# A nanobody meets a FeoA-like domain

The target, a bacterial ferrous iron transporter FeoA-like domain-containing protein: MPITDLTHMKSGESGIVTDLRGGHGMLRRLDALGIRYGARLTKVSGQFMRGPVIVRVGTMQVAIGFGMARHVFVEIERIRAPGIDK

The starting nanobody: EVQVVESGGGLVQPGGSLRLSCAASGFSSDYVITSMAWYRQAPGNQHERVAIIFINGTTLYRDSVKGRFTISRDNAKNTGYLQMNSLKSEDTAVYYCATLIRPRVGIPRPELYWGQGTQVTVSS

Computed backbone of the complex, before any changes:
């Protein structure tokens, strides 16, 4: 299972948050966005250069600054479509 | 070098219990385990994650094992455990431990290390 930070996720990829880095304030801001250990998120769009990273967390889309996104690590899930494993 | 070693597998009757252990070693106290996960694979099937425990104690379980399996970790020993109760024939598989390890400080990407697997067989 590949592990990557949000800035290196490809659009359309989903994963679970496996590691979070940063001081107490950053972790609280991420938690307020629903980004916490074990949370599932999907990269909605890539960033142009160092622009914001857009992800879906639950039913919400959130924009995360590049500097903050570099501190969020996810384990990328392979595409698993029920009923097409063959 | 980092080593991950599973133990505790075996043959058990339906309804029985087993406790798996996952011991990680070969790294200094400058490193931490951010997560420990158990995967399983039965012949002809894809790998599936069974349970995972994060550095903050948060746990996630596959729906099919929720309520029957309990994951835990002992950070002082760099060891994780999977208590498997009420075992069913469907739980028969090779169980693999995966540990995610990184330096305690800084932002280097964590690295994933796998054990060799331990066989669990549930058969009457």
């Amino acid at each position: 299972m590949p592990i990557t930070d949000l800035t290196h996720m490809k659009s359309g990829e989903s994963g679970i948050v496996t590691d979070l880095r940063g001081g107490h304030g950053m972790l609280r801001r991420l938690d307020a966005l629903g980004i916490r250990y074990g949370a599932r998120l999907t990269k909605v769009s890539g960033q142009f250069m160092r622009g914001p990273v857009i992800v879906r967390v639950g039913t919400m889309q959130v924009a995360i600054g590049f500097g903050m996104a570099r501190h969020v690590f996810v384990e990328i899930e392979r595409i698993r479509a029920p009923g097409i494993d063959k | 070098e980092v080593q991950v070693v599973e133990s505790g597998g075996g043959l058990v009757q339906p309804g029985g219990s087993l406790r798996l252990s996952c011991a990680a070693s070969g790294f200094s106290s400058d490193y931490v385990i951010t997560s420990m996960a158990w995967y399983r694979q039965a012949p002809g099937n894809q790998h599936e994650r069974v349970a995972i425990i994060f550095i903050n104690g948060t746990t996630l379980y596959r729906d099919s094992v929720k309520g029957r399996f309990t994951i835990s970790r002992d950070n002082a020993k760099n060891t994780g455990y999977l208590q498997m109760n009420s075992l069913k024939s469907e739980d028969t598989a090779v169980y693999y431990c995966a540990t995610l390890i990184r330096p305690r400080v800084g932002i280097p990407r964590p690295e994933l290390y796998w054990g060799q697997g331990t066989q669990v067989t549930v058969s009457s």

The site ran across the target's strands, taking in Ile3, Thr18, Asp19, Gly38, Phe73 and Glu75, along with loop residues Met1, Arg21 and Tyr37. The nanobody met it with its framework and all three binding loops, CDR1 to CDR3. Numbering is sequential along each chain and follows no antibody scheme.

All structures and effects on binding were computational predictions, and none was measured. Each trial mutated the best nanobody so far, called the baseline.

## Around the target's Asp19 and Tyr37

The first trial changed Arg102 to Tyr in CDR3. The arginine had formed a salt bridge with target Asp19 while lying against the like-charged target Arg21. The variant was predicted to associate far less readily than the baseline. It could not be placed reliably, plausibly because a neutral ring cannot replace a charge pair.

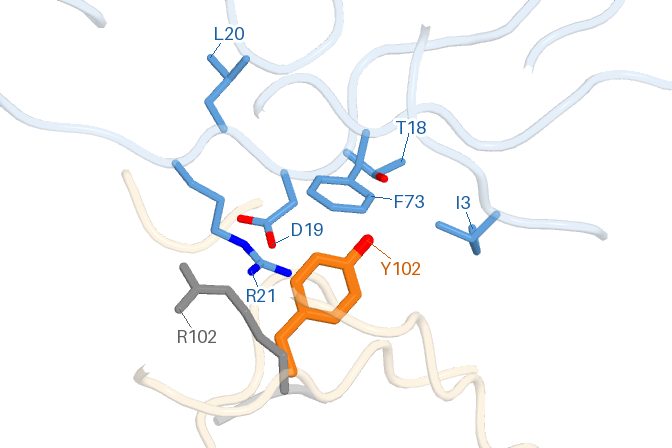
Arg102 to Tyr, overlaid on the earlier pose near target Asp19 and Arg21, with the old side chain gray, the new one orange and target residues blue. Each close-up shows one of several predicted models, with close polar atoms joined by dashes; the description keeps to bonds found in a majority of the models.

Trial 2 combined Phe54 to Leu in CDR2 with Gly106 to Asp in CDR3. The phenylalanine had rested on target Thr18, Tyr37 and Gly38, and the glycine's backbone had hydrogen-bonded to target Arg21. In the prediction, the pair performed far worse than the baseline. No dependable pose emerged, leaving both lost ring surface and lost glycine flexibility as suspects.

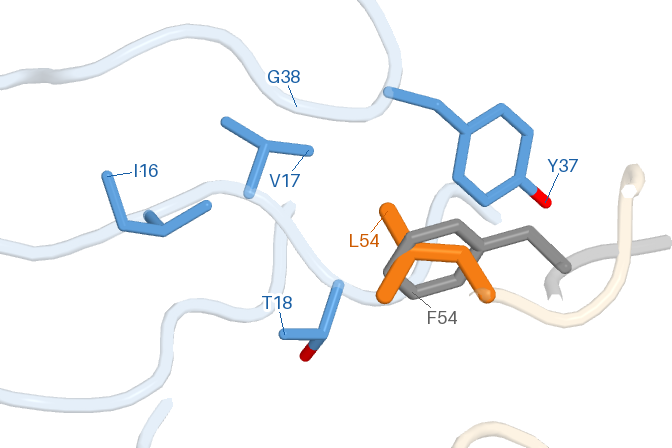
Phe54 to Leu beside target Thr18, Tyr37 and Gly38.

Trial 3 changed Thr34 to Val, at a CDR1 position touching target Asp19. With valine in place, the target was predicted to be engaged about as well as by the baseline, which was retained. The similarly shaped valine kept the contact, suggesting that threonine's hydroxyl was dispensable.

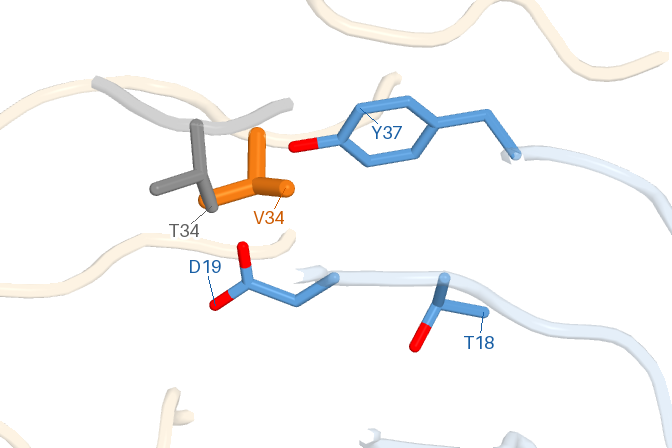
Thr34 to Val near target Thr18 and Asp19.

Trial 4 paired Leu100 to Asn with Arg102 to His, altering CDR3's hydrophobic contact with target Ile3 and its salt bridge to target Asp19. Modelling suggested that this greatly hindered recognition. The binding geometry was uncertain, but polar asparagine and mostly neutral histidine would each be a poor chemical substitute.

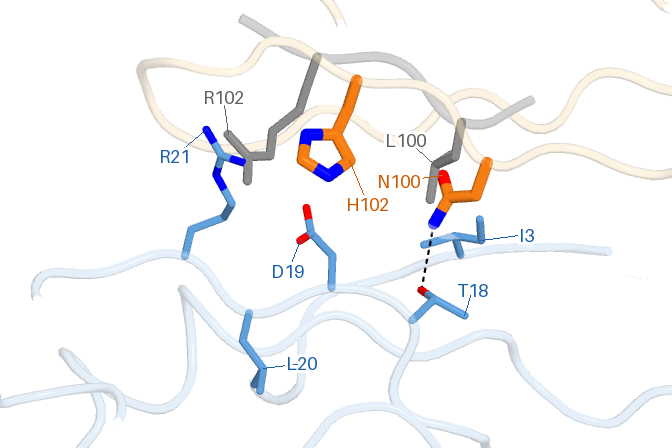
Leu100 to Asn and Arg102 to His near target Ile3, Asp19 and Arg21.

Trial 5 made Phe54 to Arg, on the target's Tyr37 patch, and Ile107 to Trp, where the CDR3 backbone bonded to target Arg21. The variant was expected to associate much less readily than the baseline. It had no convincing pose; a charge on a packing surface or an oversized ring could have been responsible.

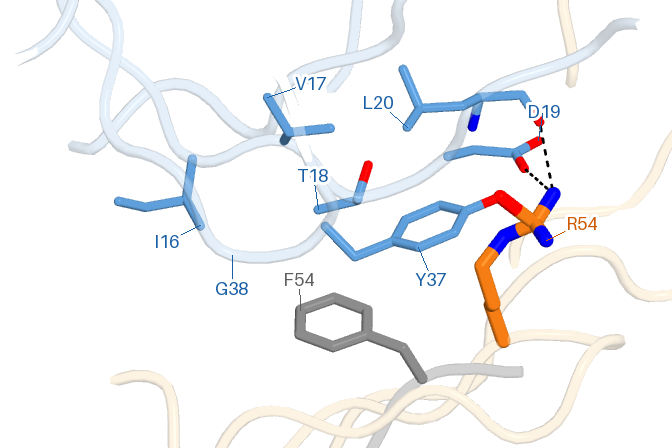
Phe54 to Arg among target Thr18, Asp19, Tyr37 and Gly38.

Trial 6 changed Pro110 to Ala in CDR3, where the proline had nestled against target Ile3, Asp19 and Phe73. Computed performance fell far below the baseline. The complex was too uncertain to interpret, though alanine probably gave up both packing and loop rigidity.

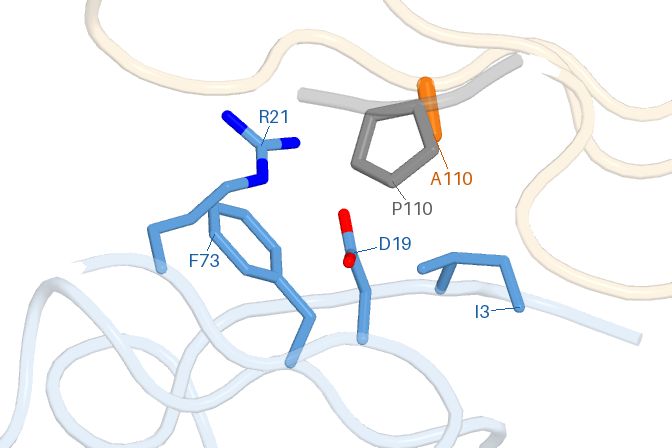
Pro110 to Ala, overlaid on the earlier pose near target Ile3, Asp19 and Phe73.

Trial 7 changed Thr34 to Ser, again beside target Asp19. With serine in place, predicted engagement improved, and this became the baseline. Ser34 kept its contact, while binder Ile107 gained packing against target Arg21 and Arg70, and binder Tyr96 against target Ile84. Since valine had made little difference, shedding the side chain's branch may have let the surfaces settle together.

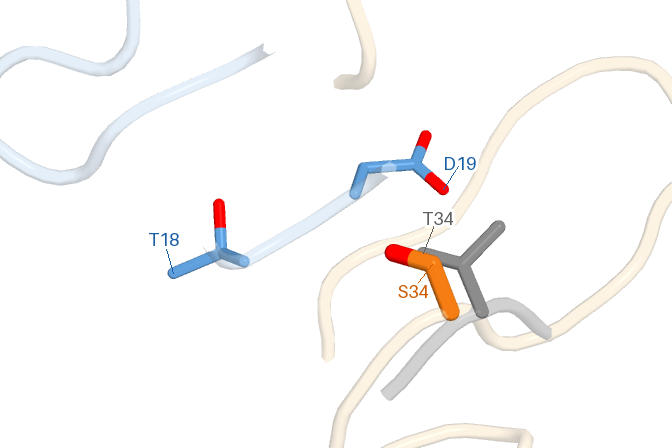
Thr34 to Ser beside target Thr18 and Asp19.

## Along CDR2

Trial 8 combined Phe54 to Met with Thr58 to Ile. The ring had covered target Thr18, Tyr37 and Gly38, whereas the threonine only grazed Tyr37. The model suggested much poorer recognition than with the Ser34 baseline. Met54 kept two of those partners but lost Gly38, and Ile58 remained peripheral. These small shifts did not explain so large a drop.

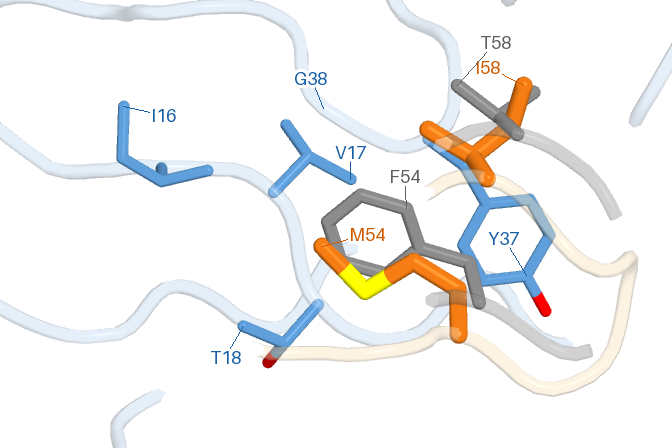
Phe54 to Met and Thr58 to Ile near target Thr18, Tyr37 and Gly38.

Trial 9 changed Thr59 to Lys, at a position with no lasting target contact. The variant was predicted to associate about as readily as the baseline and was not kept. The lysine found no steady partner either, which may explain the indifference, although binder His47 picked up a contact with target Ala81.

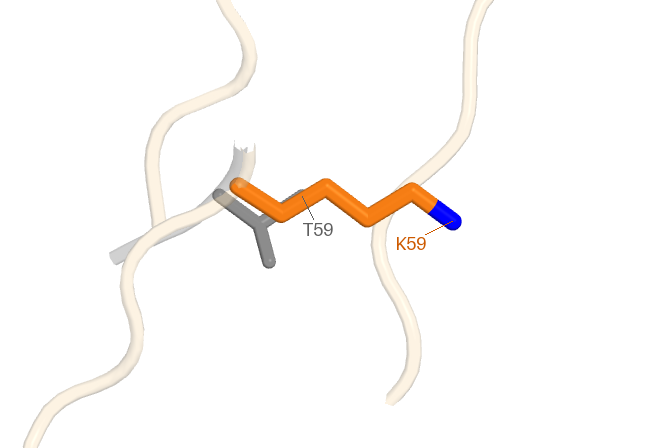
Thr59 to Lys, with no target residue near enough to draw.

Trial 10 joined Leu60 to Val in CDR2 with Ile101 to Leu in CDR3. Leu60 had leaned on target Gly38, while Ile101 had no consistent partner. The variant performed far worse than the baseline in the model. Val60 scarcely reached Gly38, and Leu101 stayed unengaged. Shorter reach was a plausible cause, but so was a change in CDR3's shape.

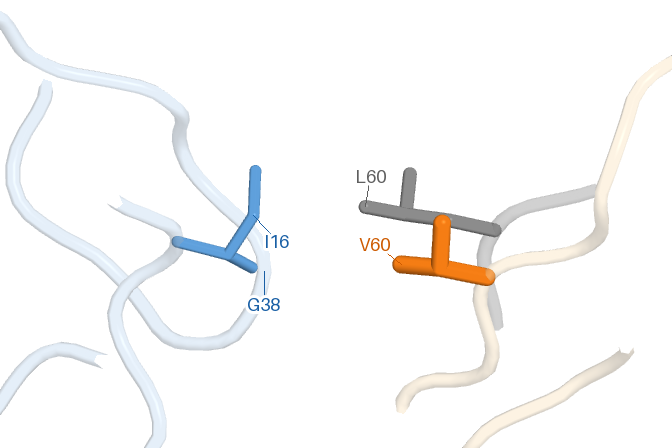
Leu60 to Val near target Ile16 and Gly38.

## CDR3 and the flanks of the site

Trial 11 made Arg102 to Ile and Arg109 to Tyr. The first arginine had paired with target Asp19, and the second had lain against target Phe73. With both mutations in place, predicted engagement was far worse than the baseline's, and no trustworthy pose remained. Every variant lacking Arg102 had fared this way, pointing to its salt bridge and leaving the effect of Tyr109 unknown.

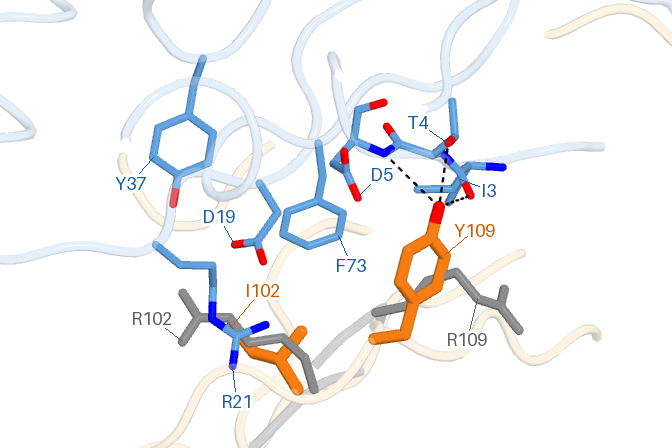
Arg102 to Ile and Arg109 to Tyr near target Ile3, Asp19, Arg21 and Phe73.

Trial 12 changed Gly106 to Gln, where the backbone bonded to target Arg21. Modelling suggested that it hindered recognition. That bond survived, and binder Arg109 gained one to the backbone of target Ile3. However, binder Tyr96, Ile107 and Pro110 lost packing against target Ile84, Arg70 and Ile3, respectively. Glycine may allow a loop shape that side chains disturb, which would also fit the earlier aspartate variant.

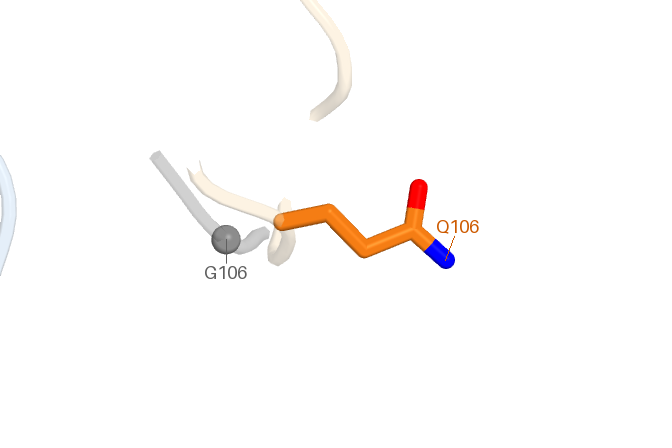
Gly106 to Gln, with no target residue within drawing range.

Trial 13 paired Phe54 to Met, on the target's Tyr37 patch, with Leu112 to Lys, at a CDR3 position touching target Met1. The variant was predicted to associate more readily, and both mutations entered the baseline.

Lys112 hydrogen-bonded to the backbone of target Met1 and formed a salt bridge with target Glu75. Met54 lay against target Thr18 and Tyr37, binder Thr58 settled onto that tyrosine, and binder Tyr96 lost target Ile84. The new charge pair was an appealing explanation, although neither mutation was tested alone.

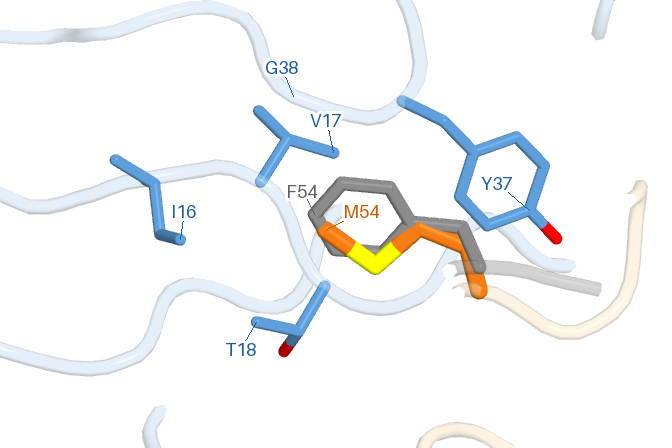
Phe54 to Met beside target Thr18, Tyr37 and Gly38.

Trial 14 combined Thr58 to Ile with Leu60 to Val. By then the threonine rested on target Tyr37, and the leucine on target Ile16 and Gly38. Predicted performance was worse than the baseline's. Ile58 held its contact, but Val60 lost Ile16 and only brushed Gly38. This again suggested a need for reach at position 60, though Ile58 had also appeared in an earlier setback.

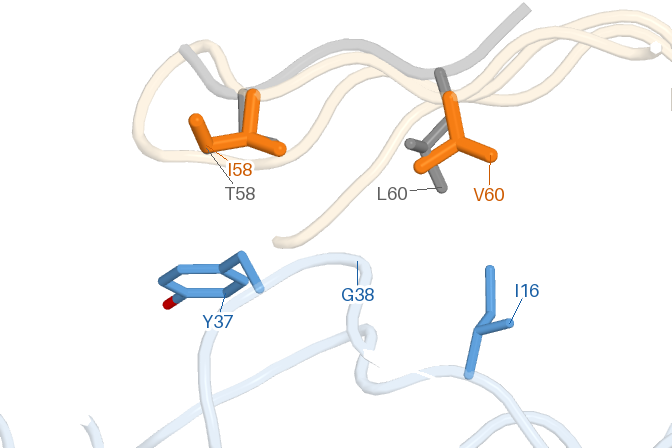
Thr58 to Ile and Leu60 to Val near target Ile16, Tyr37 and Gly38.

Trial 15 made Ser35 to Ala in CDR1 and Pro108 to Glu in CDR3. The serine had skimmed target Thr18, and the proline's backbone had bonded to target Arg21. With the pair in place, the target was engaged better in the model, and both were carried forward. Their contacts were unchanged and offered no explanation, although glutamate's negative charge might suit the nearby arginine.

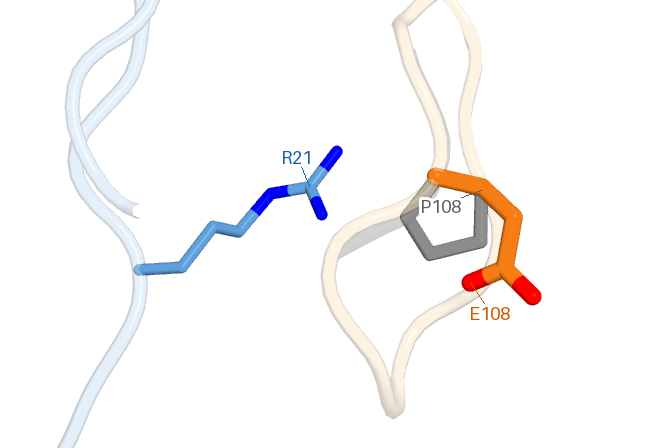
Pro108 to Glu beside target Arg21.

Trial 16 changed Ile107 to Tyr. The isoleucine had fitted against target Arg21 and the target's helical Arg70 and His71. The model suggested that this hindered recognition relative to the baseline. Tyr107 kept Arg21 and His71 but lost Arg70. A bulky ring may fit poorly here, consistent with the earlier tryptophan variant.

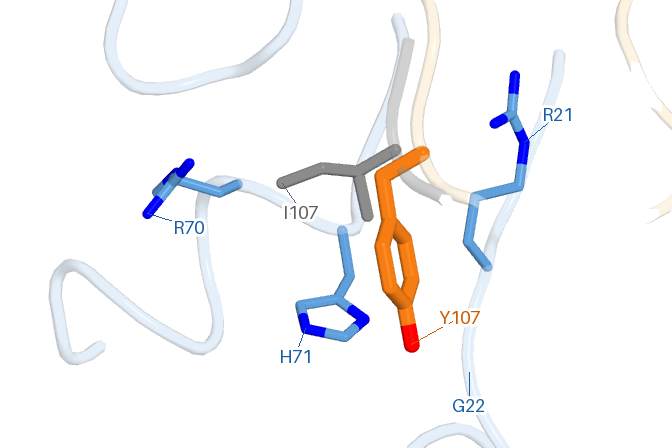
Ile107 to Tyr among target Arg21, Arg70 and His71.

## The whole interface

The best design came from trial 15: EVQVVESGGGLVQPGGSLRLSCAASGFSSDYVISAMAWYRQAPGNQHERVAIIMINGTTLYRDSVKGRFTISRDNAKNTGYLQMNSLKSEDTAVYYCATLIRPRVGIERPEKYWGQGTQVTVSS

It carried Thr34 to Ser, Ser35 to Ala, Phe54 to Met, Pro108 to Glu and Leu112 to Lys. Its interface was confidently modelled, and its predicted binding was far better than the starting nanobody's.

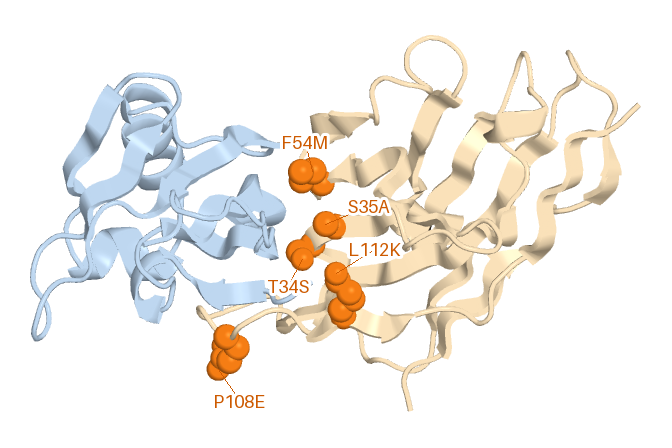
The final complex, with the target pale blue, the binder pale orange and the mutated side chains as orange spheres.

The predictions favored a binder that met the target's acids with positive side chains: Arg102 for target Asp19, and Lys112 alongside framework Arg49 for target Glu75, where binder Tyr39 added a hydrogen bond. Hydrophobic packing surrounded these pairs, with binder Leu100 and Pro110 on the target's Ile3 and Phe73 patch, and binder Met54, Ile55 and Leu60 around target Tyr37 and Gly38.

They also favored a small, unbranched residue at binder position 34, glycine at 106 and isoleucine at 107, with the CDR3 backbone bonding to target Arg21. The changes to avoid were replacing the binder's Arg102, trimming Pro110, adding a side chain at 106 or putting a large ring at 107. On the weaker evidence of paired mutations, shortening Leu60 or making Leu100 polar looked risky too.